Mutations at the interface of a nanobody with MmpR5

The starting design was a 119-residue nanobody modelled against helix, strand and loop residues of the HTH-type transcriptional regulator MmpR5. All structures and effects on binding described here were computed, not measured.

Target sequence: MEAPVKKELIEALGMHFENLYKMPPLATRIYAMLILTGSEGQTFEELMEATEASKSSVSTSINLLLQTQKIEYFTKPGDRKRHFRKNVNYLKNRLVNYTQQANKELKLFELTCAFMKQNHQASYIKNEKLTTIYRDYLKAIKLLMETTINKLDEIN

Starting nanobody, numbered sequentially: QLQLVETGGGLVKPGGSLRLSCVVSGFTVSNLFLAWVRQAPGKELEWVSSIDGIKGNTYYEDSVKGRFTISTDNAKNTLYLQMSSLKPEDTAVYYCARESQVTEEIVYWGQGTQVTVSS

The two are predicted to dock like this:
Amino acid sequence: MEAPVKKELIEALGMHFENLYKMPPLATRIYAMLILTGSEGQTFEELMEATEASKSSVSTSINLLLQTQKIEYFTKPGDRKRHFRKNVNYLKNRLVNYTQQANKELKLFELTCAFMKQNHQASYIKNEKLTTIYRDYLKAIKLLMETTINKLDEIN
Amino acid sequence: QLQLVETGGGLVKPGGSLRLSCVVSGFTVSNLFLAWVRQAPGKELEWVSSIDGIKGNTYYEDSVKGRFTISTDNAKNTLYLQMSSLKPEDTAVYYCARESQVTEEIVYWGQGTQVTVSS
Repeated sequence: MEAPVKKELIEALGMHFENLYKMPPLATRIYAMLILTGSEGQTFEELMEATEASKSSVSTSINLLLQTQKIEYFTKPGDRKRHFRKNVNYLKNRLVNYTQQANKELKLFELTCAFMKQNHQASYIKNEKLTTIYRDYLKAIKLLMETTINKLDEIN
Repeated sequence: QLQLVETGGGLVKPGGSLRLSCVVSGFTVSNLFLAWVRQAPGKELEWVSSIDGIKGNTYYEDSVKGRFTISTDNAKNTLYLQMSSLKPEDTAVYYCARESQVTEEIVYWGQGTQVTVSS
């Protein structure tokens, strides 16, 4: 399979992250660049040069990415220059976030079912097969995500 | 509001020691990137040492390595610079400073404290 051109991949990832994370376009392209740079990371000045964006807009983007734990900073031995790279646990962090959302949805779904059983019993009984299928789906996807997180932890 | 107040300066003989203190108000030292910078008479501001208050990493300008030690005390919310083997070239006003989170630029500094090294 032919590897895509880096510039095109940055744009594709950037557009995806705009929708996924509801983040400004510059921040998502910086995130994409850092994902594709790997463990060596990049300095603030290298990111300014690569994006051709203003100091203030790059600074704002980096701070947003740090605050949301999508990236981290580090220094190299003998050098106080800060470098930025993707958070080493970024895939696990996505799954943890999705698991938390699934837990909340499952809890609220069960409360909704209890309310309907108490207050609209005929409707509850009519739809009981549907609610069982959906409850089972939520439980299954939660288990899959938890299992996957555990497998990722075993690599570390 | 961030406030940085330096103390501990004074007159000391070559080879002597001095500890500078910087009491930080308005922010917690363990959330900041902090530095000591100095300005000798007629010279530009010179970076001396930095500490990453979050991770604990420390950094030193080449001429002070092995002689100066930067540290923080989280309980007292205080930044220190322990200076030893002082030289006349270390004579300067020393400032406690806050660095930008994304660069090593100084974004705020205190009033300064005078250190004079002379026989």

In CDR2, D52 and K55 hydrogen-bonded to target Y73, and Y59 to target T75. F33 of CDR1 lay against target Y73 and R82, and framework W47 against target R80. CDR3 placed V102 and T103 on target F44, while its E99, E104 and E105 paired with the target's basic R80, K81, R82 and K55. Each candidate was made from the best design so far, termed the parent.

Bearing D52->A, the binder was predicted to bind less strongly than the parent. The aspartate had touched and hydrogen-bonded to target Y73. Alanine cannot form that bond, a plausible cause of the loss, although this candidate could not be placed reliably on the target.

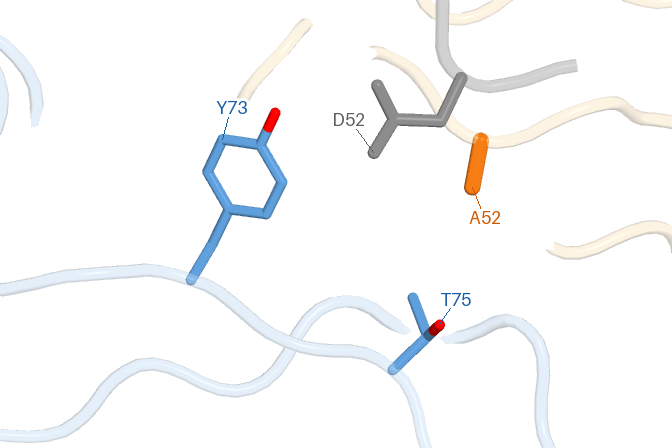
D52->A beside target Y73 and T75, with the old side chain gray, the new one orange and target residues blue. Each close-up shows one of several predicted models, with close polar atoms joined by dashes; the text counts only contacts that most of the models share.

The next candidate was K55->A + N57->R, whose predicted affinity was lowered. Binder K55 had rested on target Y73 and bonded to its backbone, whereas N57 only grazed target T75. No dependable binding geometry emerged, and the effects of the two mutations could not be separated.

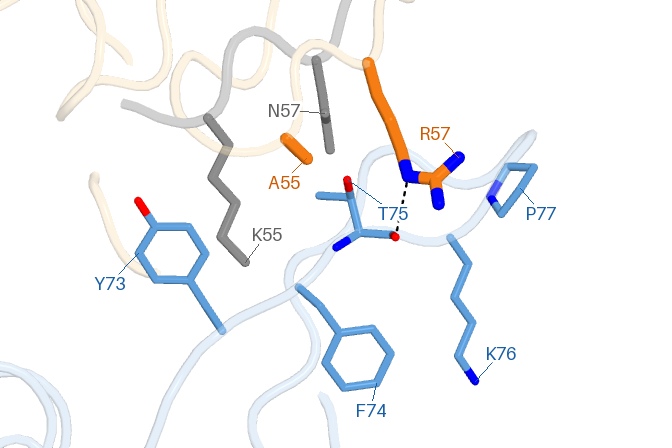
K55->A + N57->R beside target residues Y73 to P77.

Carrying K55->L + Y59->N, the binder formed a weaker modelled interaction than the parent. The mutations replaced the lysine lying on target Y73 and the tyrosine spanning target T75, D79 and R80. Asparagine is probably too short to cover that loop, but the pose was uncertain and either change could have been responsible.

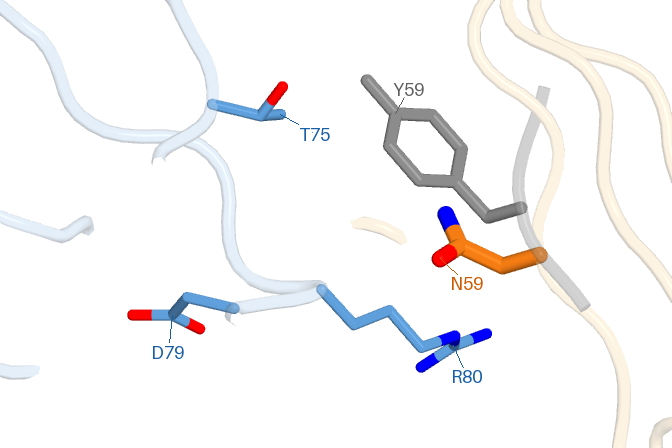
Y59->N beside target T75, D79 and R80.

With V102->P, the binder was expected to bind about as strongly as before, and valine was retained. Proline kept the contact with target F44 and exchanged target I62 for S59, while the backbone of binder Q101 gained a hydrogen bond to target R82. Either compact, nonpolar residue appeared to suit this helical surface.

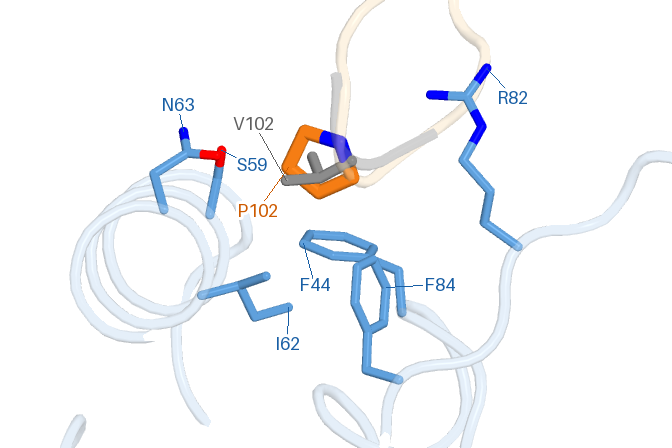
V102->P among target F44, S59, I62 and F84.

For Q101->L, computed affinity was raised, and the candidate became the parent. Glutamine had scarcely reached target N63 and R82, whereas leucine settled against target Y73 and F84 and bonded through its backbone to R82. Hydrophobic contact with these rings probably outweighed losses elsewhere, which included the salt bridge from binder E99 to target R80.

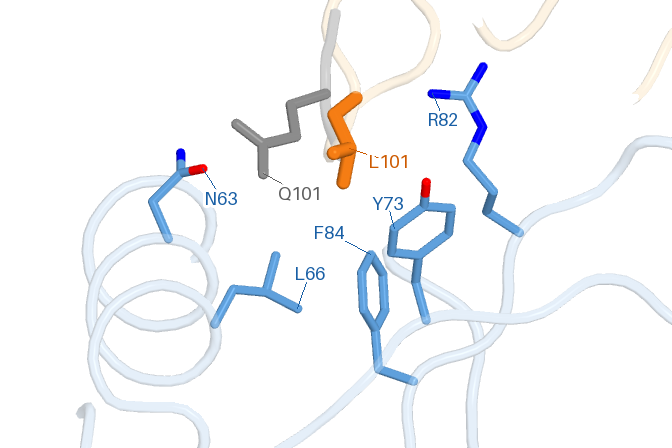
Q101->L among target N63, Y73, R82 and F84.

Carrying D52->F + L101->E, the binder formed a far weaker predicted interaction than the parent. Phenylalanine could not reproduce the aspartate's hydrogen bond to target Y73, and glutamate put a charge where leucine had met target Y73 and F84. Both were plausible penalties, but there was no trustworthy structure to examine.

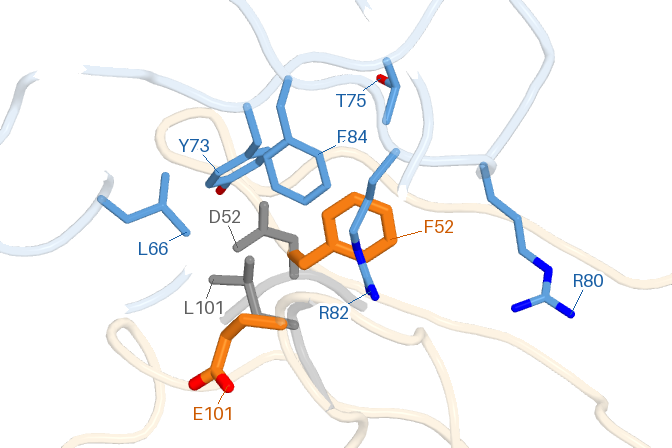
D52->F + L101->E with target Y73, T75, R82 and F84.

Bearing L101->F, the binder was predicted to bind far less strongly. The ring still met target Y73, and the backbone bond to target R82 survived, but contact shifted from target F84 to L66. Binder E99 also regained its bridge to target R80. These changes hardly explained so large a loss, though a rigid ring may fit less well than leucine.

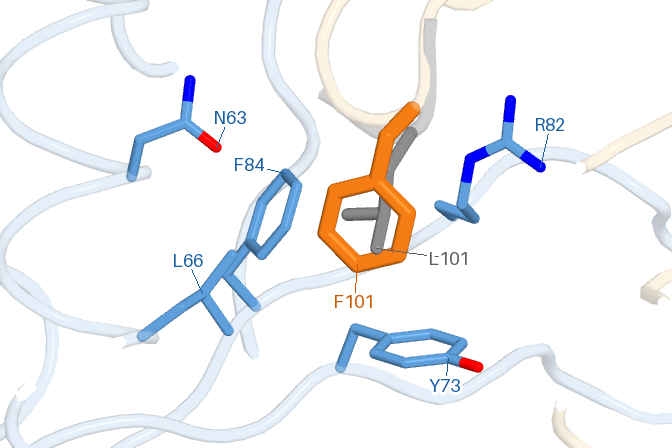
L101->F among target L66, Y73, R82 and F84.

In the case of T103->L, modelled affinity fell below the parent's. Threonine had leaned on target F44, and leucine additionally reached target K55 and S59. The broader contact brought no benefit, perhaps because it set a larger nonpolar group against polar side chains.

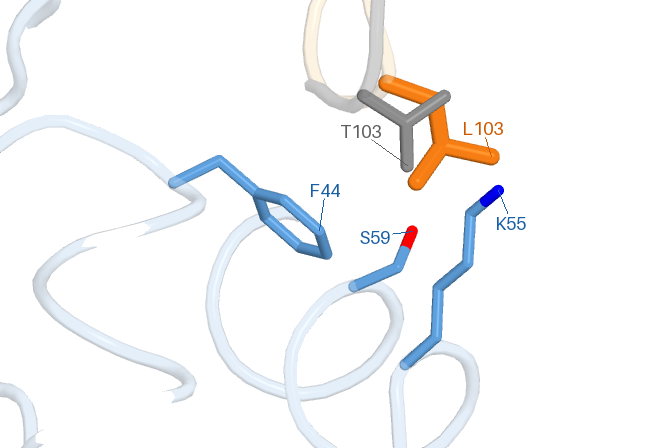
T103->L beside target F44, K55 and S59.

Carrying I54->N + S100->D, the binder formed a stronger computed interaction, and both mutations passed into the new parent. Binder residue 54 only brushed target Y73 before and after. Residue 100 lost its backbone bond to target R82 and lay at the fringe of target S59 and R82. Binder E99 recovered its bridge to target R80, while F33 lost target Y73 and L101 lost target F84. Added negative charge may have suited the basic site, but neither mutation was tested alone.

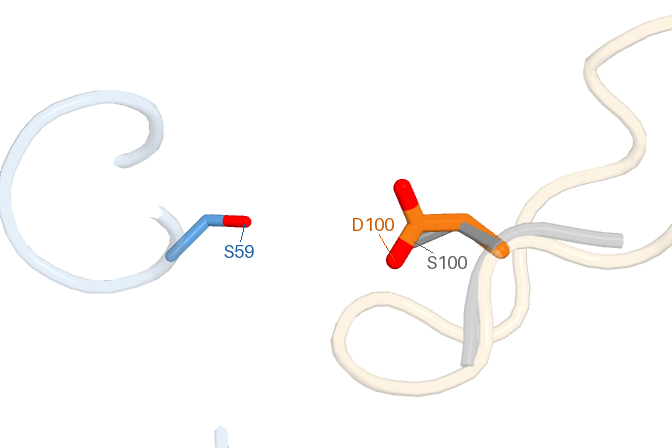
S100->D beside target S59.

With V102->K, the binder was expected to bind less strongly. In this parent, valine nestled among target F44, S59, I62 and F84. Lysine kept those neighbours and added hydrogen bonds to target S59 and N63, which presumably did not repay the cost of bringing a charge into largely hydrophobic surroundings.

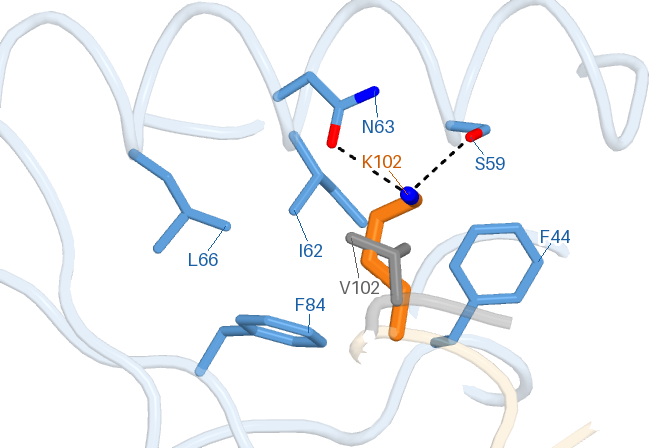
V102->K among target F44, S59, I62, N63 and F84.

Next came L101->Y, for which predicted affinity was greatly lowered. Leucine had rested on target Y73; tyrosine added target L66 and a backbone bond to target R82. Its resemblance to phenylalanine in both contacts and outcome suggested that this position accommodated aromatic rings poorly.

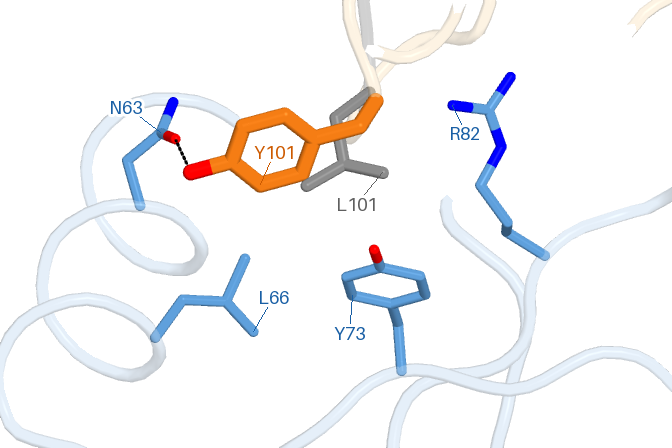
L101->Y among target N63, L66, Y73 and R82.

Carrying E104->Q, the binder formed a modelled interaction that roughly matched the parent's, and glutamate stayed. It had formed salt bridges with target K81 and R82 but sat near the like charge of target E45. Glutamine hydrogen-bonded to the backbone of target R80 and R82, so lost attraction may have been balanced by hydrogen bonding and relief from repulsion.

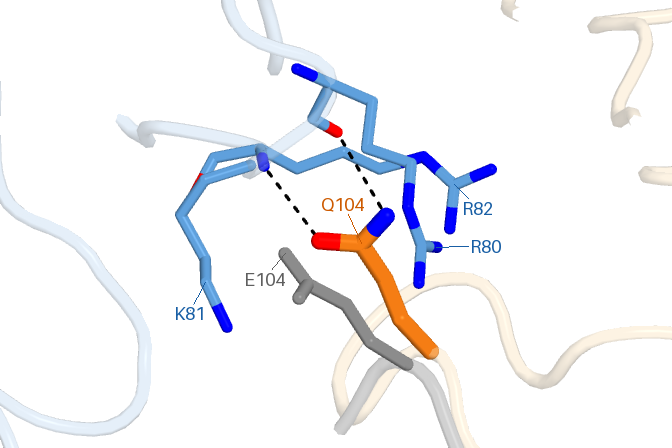
E104->Q beside target R80, K81 and R82.

Bearing E99->A, the binder was predicted to bind far less strongly. The glutamate had formed salt bridges with target R80 and R82, and without it no reliable pose was found. Charge pairing appeared to matter much more here than at binder position 104.

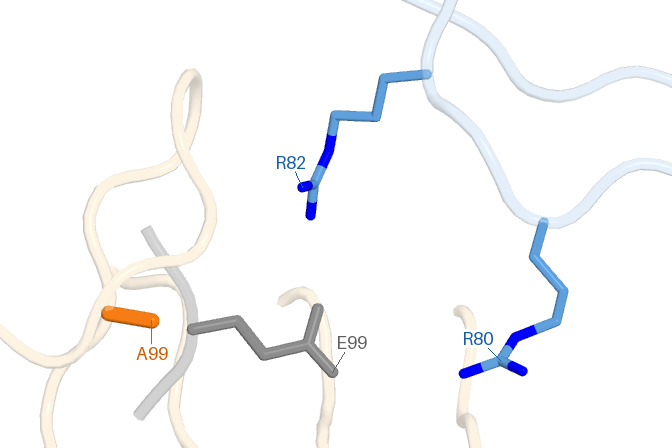
E99->A beside target R80 and R82.

For F33->I, computed affinity was essentially unchanged, and the parent was kept. Isoleucine lay against target R82 as phenylalanine had, while binder L101 gained contact with target R82 and F84. A sizeable aliphatic side chain could apparently stand in for the ring.

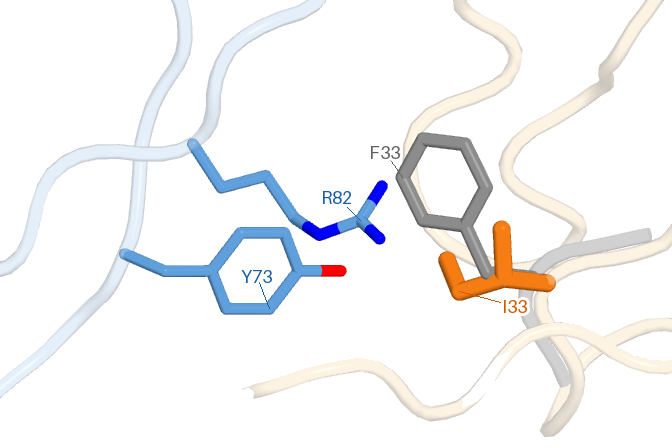
F33->I beside target Y73 and R82.

Carrying Y59->H, the binder formed a weaker predicted interaction than the parent. Histidine still touched target T75 and R80 but lacked the tyrosine's hydrogen bond to T75 and its contact with target D79. The reach and hydroxyl group of tyrosine therefore seemed useful along this loop.

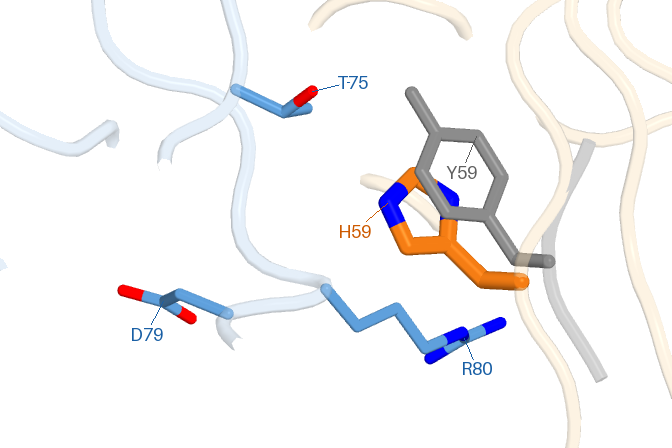
Y59->H beside target T75, D79 and R80.

With F33->W, the binder was expected to bind more strongly, and it became the parent. Where phenylalanine had met only target R82, tryptophan extended across target Y73, T75 and R82. The broader ring probably filled the space between strand and loop better, offsetting the loss of the bridge from binder E99 to target R80.

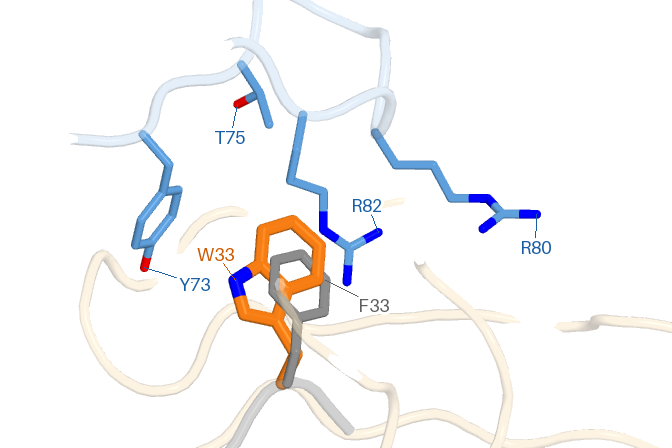
F33->W among target Y73, T75, R80 and R82.

In the case of W33->S, modelled affinity was sharply lowered. Serine hydrogen-bonded to target R82 but gave up the ring's packing against target Y73, T75 and R82, and binder E99 lost its bridge to R82. Together with the tolerance of isoleucine, this pointed to a need for nonpolar bulk.

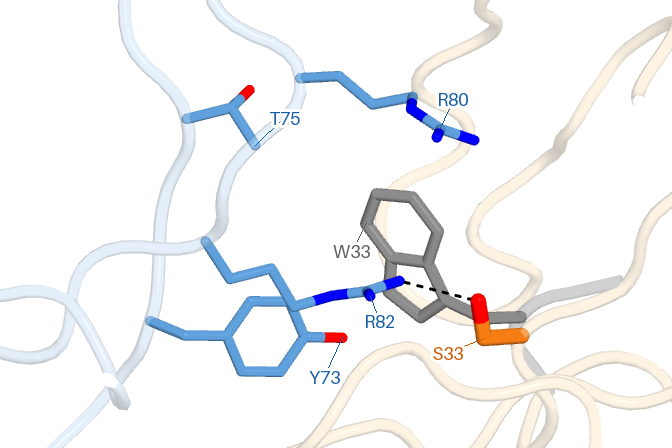
W33->S among target Y73, T75, R80 and R82.

The best design overall carried F33->W + I54->N + S100->D + Q101->L. Its predicted binding was far better than that of the starting nanobody, although confidence in the modelled interface was moderate.

Final sequence: QLQLVETGGGLVKPGGSLRLSCVVSGFTVSNLWLAWVRQAPGKELEWVSSIDGNKGNTYYEDSVKGRFTISTDNAKNTLYLQMSSLKPEDTAVYYCAREDLVTEEIVYWGQGTQVTVSS

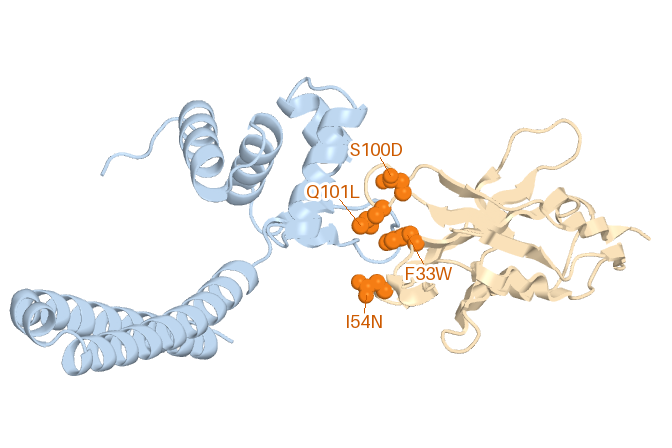
The final complex, with the target pale blue, the binder pale orange and side chains that differ from the start as orange spheres.

Taken together, the predictions favored a binder that covered target Y73 and the basic loop from R80 to R82. On the binder, this meant tryptophan at 33, leucine at 101, glutamate at 99 to pair with target R82, and aspartate at 52 and tyrosine at 59 to hydrogen-bond to target Y73 and T75. Against target F44, they favored compact residues: valine or proline at binder position 102 and threonine at 103. Binder N54 and D100 were supported only as a pair, and position 104 accepted glutamate or glutamine. The predictions argued against aromatic rings at 101, lysine at 102, leucine at 103, and the smaller replacements serine at 33, histidine at 59 and alanine at 52 or 99.